# Mutating a minibinder against acyl-homoserine-lactone synthase

The binder covers a patch of a gammaproteobacterial acyl-homoserine-lactone synthase where several strands meet the surrounding helices and loops. Aromatic and aliphatic side chains make up much of this surface, interspersed with charged ones, particularly arginines. The binder has 64 residues in three helices, with a long loop between the second and third. Every structure here, and every gain, loss or lack of change in binding, is a computational estimate rather than a measurement.

Target sequence: MKQVVFAQENVNNQSIVNDIFRIRHETFIERLGWDITSTDGKERDRFDDLGPYHIAVKPQDGGVVGCWRALPTKGDYMLKSVFQELLQGEDVPEQEDVWEISRFAVRKGQGASSAYMSDITMDLFDTFIQFAKMKGIKKYVTVTTLACERILKRGGMAVRRMGEGKVMQVGVERTVALWIDIEASERMYQC

Starting binder: MFEDDEDIDAFEDLIIDFVIEHGSDDLAEALTYFFSGGGPYMSRESRRKFYREIYKELKKELEQ

Folding the sequences together gives this model.
Amino acid sequence: MKQVVFAQENVNNQSIVNDIFRIRHETFIERLGWDITSTDGKERDRFDDLGPYHIAVKPQDGGVVGCWRALPTKGDYMLKSVFQELLQGEDVPEQEDVWEISRFAVRKGQGASSAYMSDITMDLFDTFIQFAKMKGIKKYVTVTTLACERILKRGGMAVRRMGEGKVMQVGVERTVALWIDIEASERMYQC
Amino acid sequence: MFEDDEDIDAFEDLIIDFVIEHGSDDLAEALTYFFSGGGPYMSRESRRKFYREIYKELKKELEQ
């Protein structure tokens, strides 16, 4: 049975936060080769200093196996300050009930146990809804790839592209910014 | 195997469609790591390596 944990660095669940930073290092640096800051096997960036929520899925008797980061749009976040070109004419969200998803990762390629965690992505999608209920979130924004957009849709999330909705080449990846509507996503599951 | 970016982009389109339609949940999950706009931070070489790994896993699944 998997647990869902909502954590904040230096507030609660610090061991889980540390494990999340290790998963981010393993995923984005070791596996994907991103040229970003990591120290002592922990990946953190400047947005982690803003007090985001970290959401984790873990087995009862084990470490974190999946995670993501939630940043409120009433503060700074990645779409606003790093990827603003993806707004494509839409105003930047700055609302209490809109948050950003970033740093989504599933622990894979670390020993044999990854094969037994094939449903972790769907568990994490469920936590988008669980966290939204806790915080009163109506919509998320996120910057992601065409692959992730298709996977979100397949997983039952109600998504639409921001602004003009054009796919943009950002570095080496074809990239979009998305709205994820919580109420619409919940209705799809009720069927 | 993937010697230039145009080959990788064409392969990406095919693998995404095929993985979503026919691949295991594990292979589909391998495509979810980009929820932070990793493109500016990823090299061509790292992207090529990633898609080689996806291709190898797809071959294993098709052979079973």

Each mutant is made from the best binder so far, called the template, and compared with it. All mutations are in the binder.

## Thr32Leu

Thr32, at the start of the long loop, rests against target Phe104 and Ile151. With leucine here, predicted binding is unchanged. The larger side chain keeps both partners and reaches target Thr121 and Cys148, but the extra packing brings no evident benefit, and the starting design remains the template.

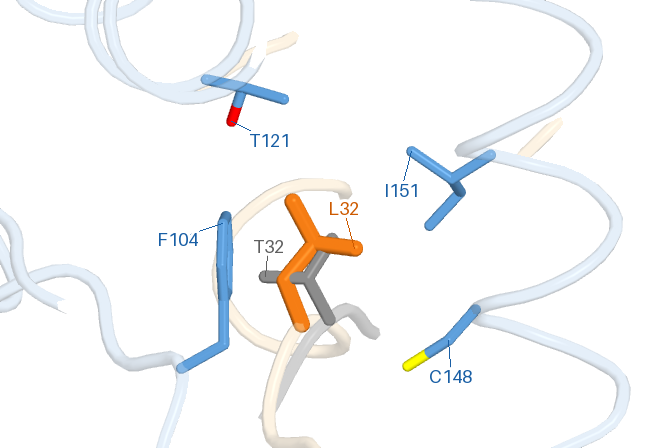
Thr32Leu beside target Phe104, Thr121, Cys148 and Ile151, with the old side chain gray, the new one orange and target residues blue. Throughout, dashed lines are the polar contacts of just the one model drawn; some don't hold up in repeat predictions, and the text doesn't count them.

## Pro40Ala

Further along the loop, Pro40 lies against target Phe83 and Val170. The alanine mutant is predicted to bind about as well as the template. Ala40 only grazes target Val170 and Gly171, which suggests that the proline ring's packing is dispensable.

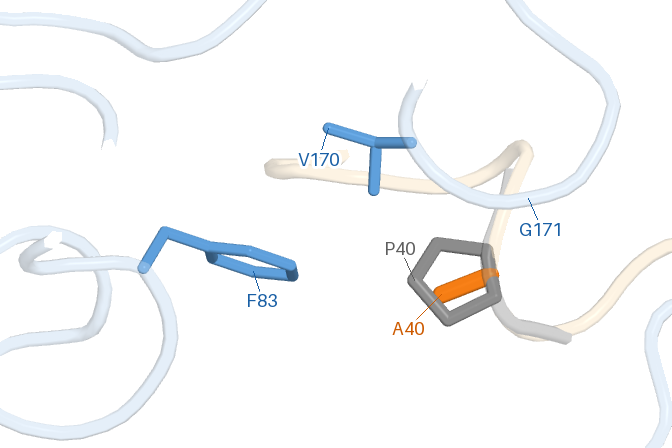
Pro40Ala with target Phe83, Val170 and Gly171.

## Glu53Arg

Glu53, in helix 3, has no consistent partner on the target. Reversing its charge leaves predicted binding much the same. The binder shifts, trading some contacts for others, while Arg53 merely brushes target Arg31. The position is probably too peripheral for its charge to matter much.

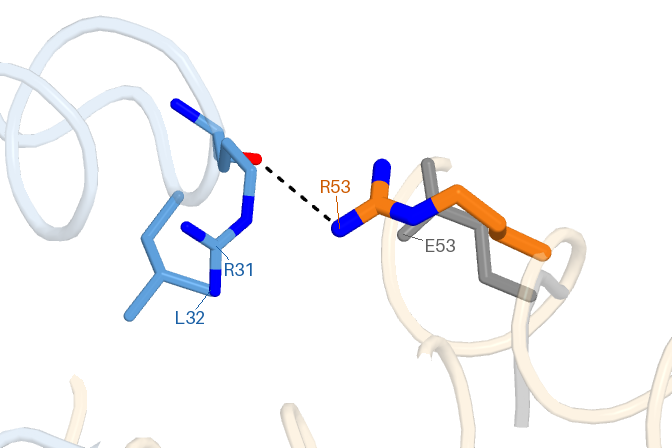
Glu53Arg near target Arg31 and Leu32.

## Leu31Phe

Leu31, in helix 2, makes glancing contact with target Ala147, Cys148 and Ile151. Phenylalanine makes no appreciable difference to predicted binding. The ring settles against target Ala147, and binder Phe34 gains a backbone hydrogen bond to target Thr144, so there seems to be room for bulk but little reward.

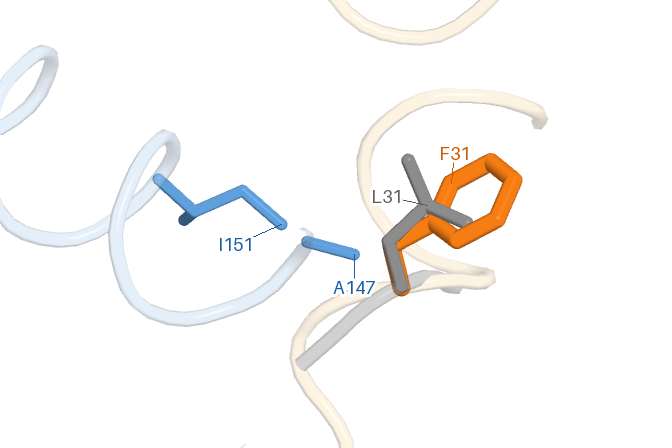
Leu31Phe beside target Ala147 and Ile151.

## Ile8Val/Asp9Asn

In helix 1, Ile8 makes no lasting target contact and Asp9 just reaches target Arg174. Predicted binding is unchanged in the double mutant. Asn9 lies against that arginine and makes a backbone hydrogen bond to it, but salt bridges from binder Glu21 and Arg47 disappear, perhaps offsetting the gain.

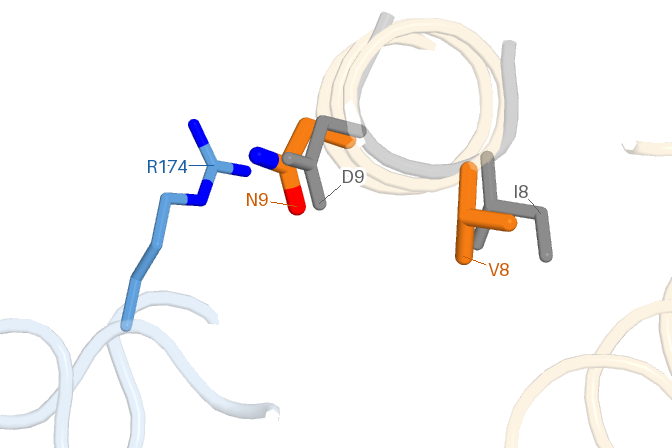
Ile8Val/Asp9Asn with target Arg174.

## Gly38Trp

Gly38, in the loop, lightly touches target Trp34. The tryptophan mutant is predicted to bind far more weakly and cannot be placed reliably on the target. The indole may not fit here, or the loop may need a backbone conformation that glycine adopts more easily.

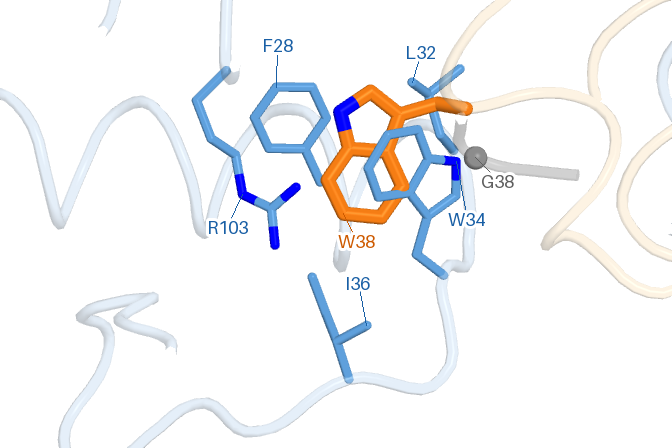
Gly38Trp laid onto the template's pose, with target Phe28, Leu32, Trp34, Ile36 and Arg103.

## Ile20Asp

Ile20, in helix 1, nestles against target Arg150, Ile151 and Arg154. Aspartate sharply reduces predicted binding, and no dependable bound arrangement emerges. Although an acid might seem suited to nearby arginines, their long side chains also offer nonpolar surface. Isoleucine probably covers that surface and target Ile151, where a carboxylate would be costly to strip of water.

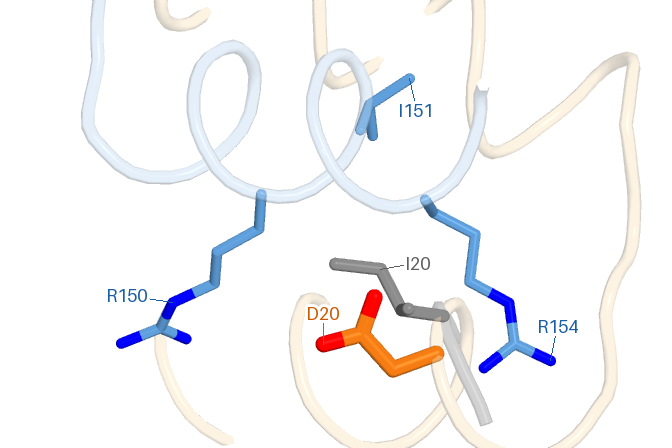
Ile20Asp overlaid on the template's pose, beside target Arg150, Ile151 and Arg154.

## Phe35Ile

The loop's Phe35 occupies a largely hydrophobic pocket formed by target Phe104, Thr142, Cys148 and Leu152. With isoleucine, the binder is predicted to bind more weakly. Its placement is too uncertain to assign contacts, but a side chain that branches next to the backbone may suit this stretch poorly.

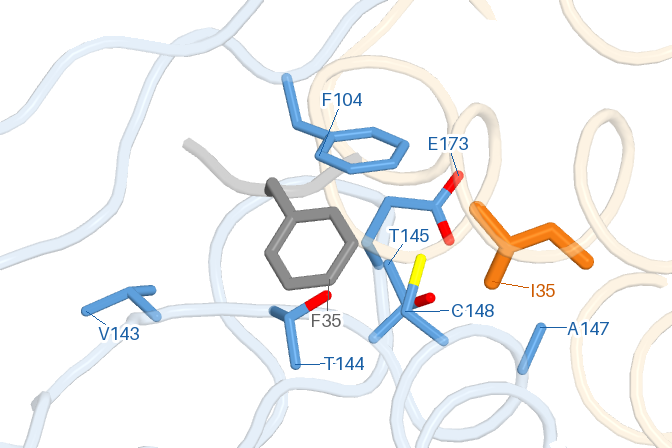
Phe35Ile laid onto the template's pose, near target Phe104, Val143, Thr144 and Cys148.

## Glu29Lys/Tyr41Trp

Glu29, in helix 2, forms a salt bridge with target Lys108 and hydrogen bonds with target Ile120 and Thr121. The loop's Tyr41 lies on target Trp34 and Ile36 and pairs backbones with Asp35 between them. Together the mutations reduce predicted binding, leaving no trustworthy model of the complex. Lysine would face a like charge and cannot accept glutamate's hydrogen bonds, but the bulkier tryptophan could also be responsible.

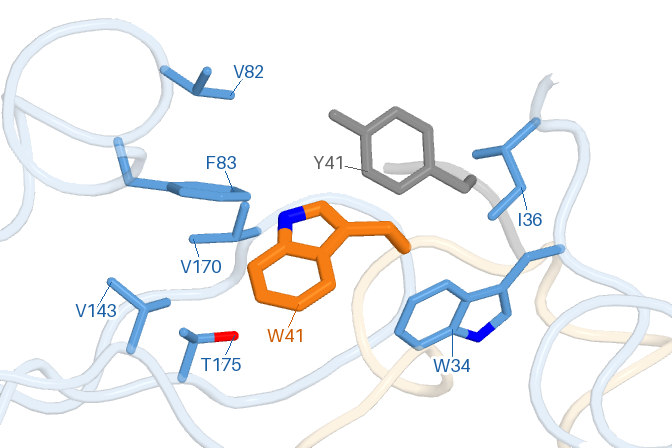
Tyr41Trp overlaid on the template's pose, near target Trp34, Ile36, Val82 and Phe83.

## Ile16Ala

Ile16, in helix 1, contacts target Ala147 and Arg150. Trimming it to alanine improves predicted binding, and this mutant becomes the template. Ala16 now meets target Ile151 and Arg154, while binder Glu12 reaches target Ala147 and binder Phe35 reaches target Ile101. The smaller side chain may let the helix settle more favorably.

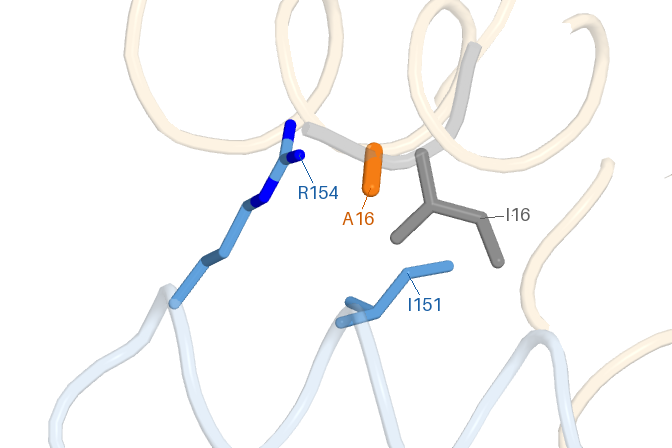
Ile16Ala with target Ile151 and Arg154, the old binder laid onto the new pose.

## Phe35Gly

Phe35 is now surrounded by target Ile101, Phe104, Phe128, Thr142, Cys148 and Leu152. The glycine mutant is predicted to bind more tightly and becomes the template, retaining Ala16. Gly35 makes a main-chain hydrogen bond with the backbone of target Val143. Since isoleucine was unfavorable here, simply losing the ring is an unlikely explanation. Glycine may instead let the loop approach the target strand closely, which a branched residue would hinder.

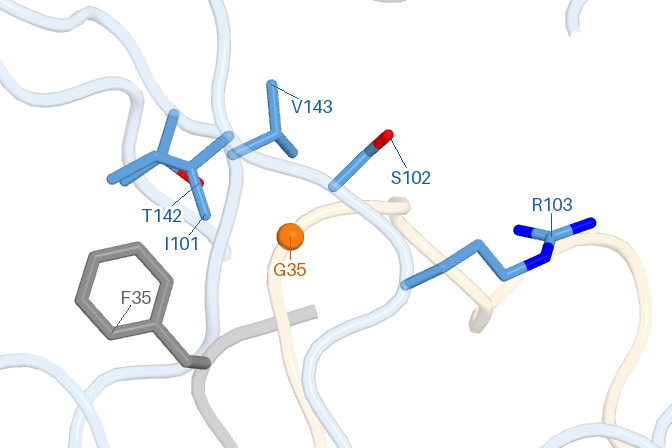
Phe35Gly with target Ile101, Ser102, Arg103, Thr142 and Val143, the old binder laid onto the new pose.

## Asp9Asn/Glu29Asp

In this template, Asp9 engages target Arg174 through packing, a salt bridge and a backbone hydrogen bond. Glu29 touches target Val106 and hydrogen-bonds to the backbone of target Ile120. Predicted binding is improved, and both mutations join the template.

Asn9 gives up the salt bridge but keeps its other contacts. Asp29 adds packing against target Ile120 and hydrogen bonds to the backbone and side chain of target Thr121. The shorter acid plausibly fits this helix end better, though neither mutation is tested alone.

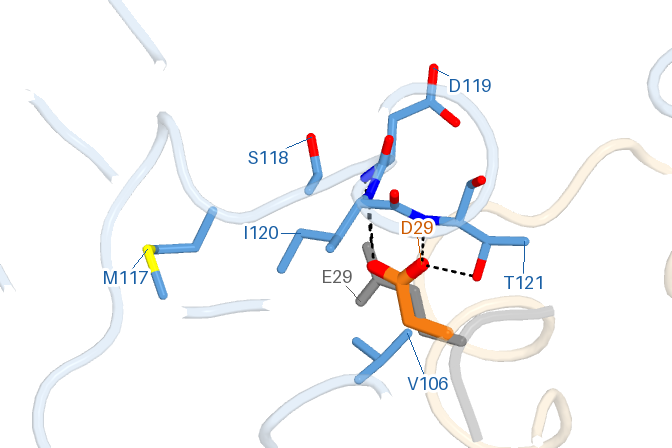
Glu29Asp beside target Val106, Asp119, Ile120 and Thr121.

## Gly37Asp

Gly37, in the loop, skims target Phe83 and Val143. Aspartate leaves predicted binding unchanged and is not kept. It contacts target Met78 and Phe83 and forms a salt bridge with target Arg103, but binder Ser36 loses its hydrogen bonds to that arginine. One polar interaction apparently substitutes for another.

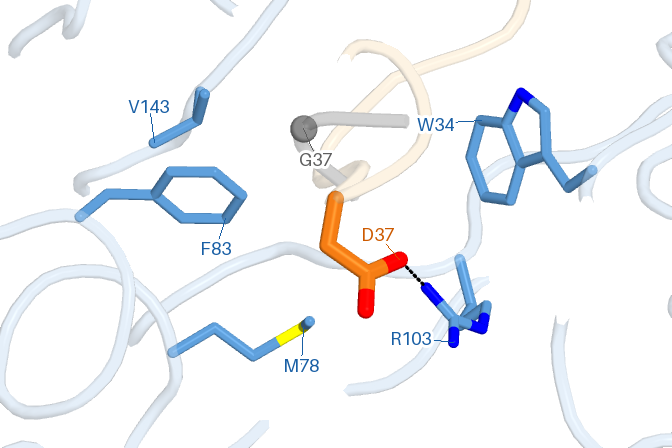
Gly37Asp among target Trp34, Met78, Phe83, Arg103 and Val143.

## Phe50Arg

Phe50, in helix 3, leans on target Leu32. The arginine mutant is predicted to bind more weakly. Arg50 still reaches the leucine, but binder Glu12, Ala30 and Gly35 lose hydrogen bonds to the target. A charged group is probably a poorer cover for this nonpolar spot, especially beside target Arg31.

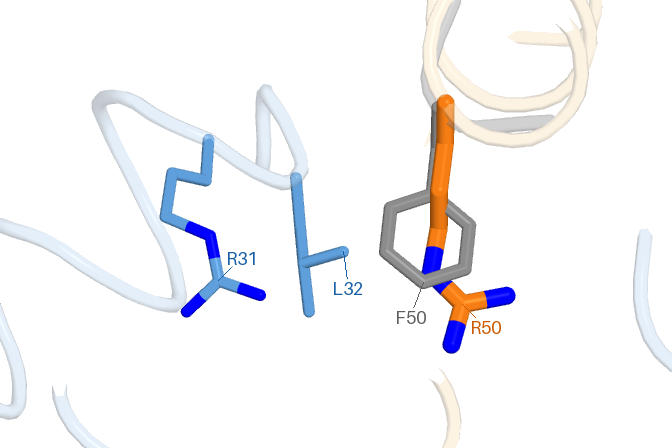
Phe50Arg next to target Arg31 and Leu32.

## Ser43Val

Ser43, late in the loop, has only marginal contact with target Val172. Valine reduces predicted binding. Its own contact is just as marginal and does not explain the result. Binder Gly35 and Ser36 lose hydrogen bonds to the backbone of target Arg103, hinting at an indirect effect on loop shape.

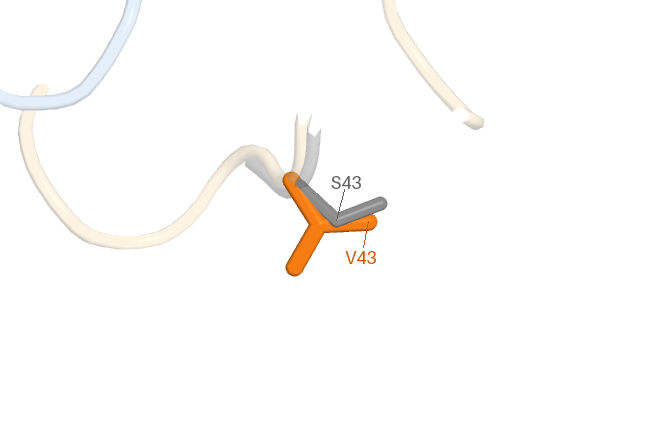
Ser43Val, with no target residue close enough to draw.

## Glu12Leu

Glu12, in helix 1, forms a salt bridge with target Arg174 and sits against target Ala147, hydrogen-bonding to its backbone. Predicted binding is greatly reduced with leucine. Leu12 finds no stable partner, and binder Asn9 loses its backbone hydrogen bond to target Arg174. The carboxylate seems to anchor this part of the helix in a way a hydrocarbon cannot.

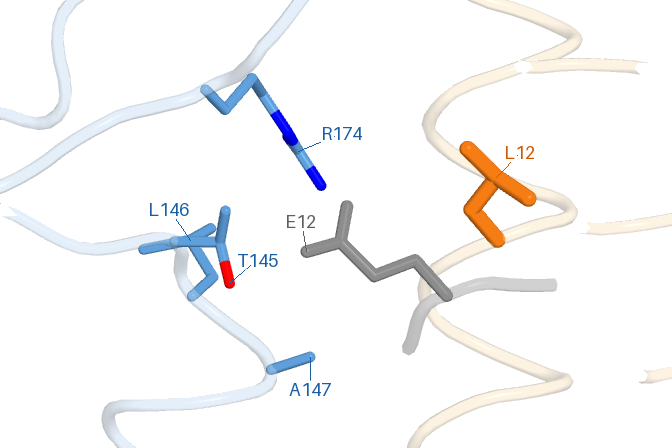
Glu12Leu with target Thr145, Leu146, Ala147 and Arg174.

## Thr32Leu/Phe34Leu

In the current loop, Thr32 touches target Phe104 and Thr121. Phe34 fills the pocket that binder Phe35 once held, contacting target Ile101, Phe104, Phe125, Phe128, Thr142, Thr144, Cys148 and Leu152. The double mutant is predicted to bind more weakly.

Leu32 broadens its contacts, but Leu34 no longer reaches target Phe125, Phe128, Thr142 or Cys148. An underfilled pocket is the likelier cause, since Thr32Leu alone was neutral, although that was on a different template.

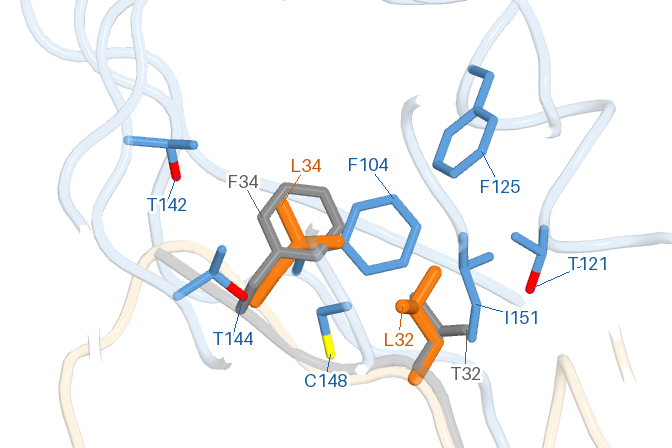
Thr32Leu/Phe34Leu among target Phe104, Thr121, Phe125, Thr142 and Cys148.

## Gly37Trp

Gly37 still makes only faint contact with target Phe83 and Val143. With tryptophan, predicted binding is essentially unchanged, and the template stands. The indole lies against target Met78 and Phe83. As with aspartate, the site appears to accommodate a side chain without a net gain.

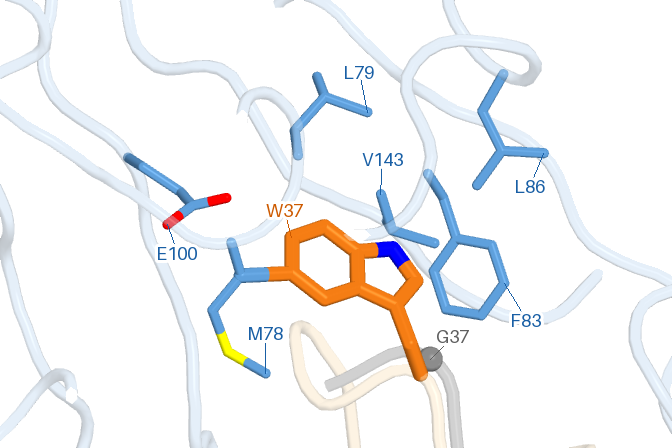
Gly37Trp near target Met78, Leu79, Phe83 and Val143.

## Asp9Asn/Ile16Ala/Glu29Asp/Phe35Gly

The best design carries these four mutations. It is predicted to bind far more tightly than the starting binder, and its interface is modelled with confidence.

Final binder: MFEDDEDINAFEDLIADFVIEHGSDDLADALTYFGSGGGPYMSRESRRKFYREIYKELKKELEQ

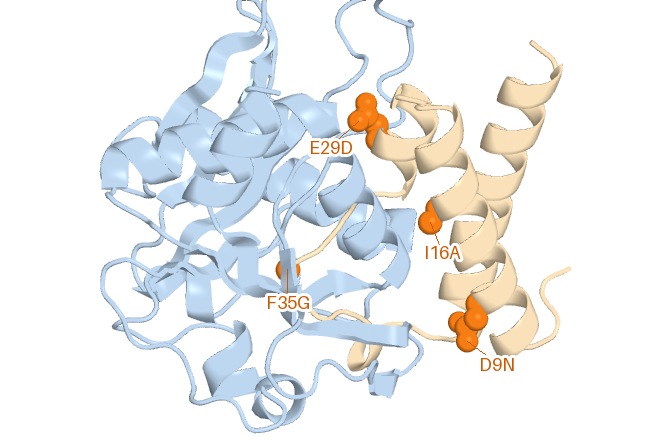
The final complex, with the target pale blue, the binder pale orange and side chains that differ from the start as orange spheres.

## What this target wants from a binder

In helix 1, the predictions favor glutamate at position 12, linking target Arg174 to the backbone of target Ala147. They also favor a small residue at 16 and a hydrophobic one at 20, against the target helix bearing Arg150 and Arg154. In helix 2, they favor an acid at 29 that hydrogen-bonds to target Ile120 and Thr121, with aspartate preferred in combination with asparagine at 9.

In the loop, the favored arrangement puts phenylalanine at 34 into the pocket around target Phe104, followed by glycine at 35 to pair with the backbones of target Arg103 and Val143. Glycine at 38 and serine at 43 are worth keeping despite their sparse contacts, as is the aromatic ring at 50 over target Leu32.

The predictions argue against leucine at 12, aspartate at 20, isoleucine at 35, tryptophan at 38, valine at 43 and arginine at 50, and against the pairs Glu29Lys/Tyr41Trp and Thr32Leu/Phe34Leu. Binder positions 31, 32, 37, 40 and 53 tolerate the single mutations tried, but even those that add contacts leave predicted binding unchanged.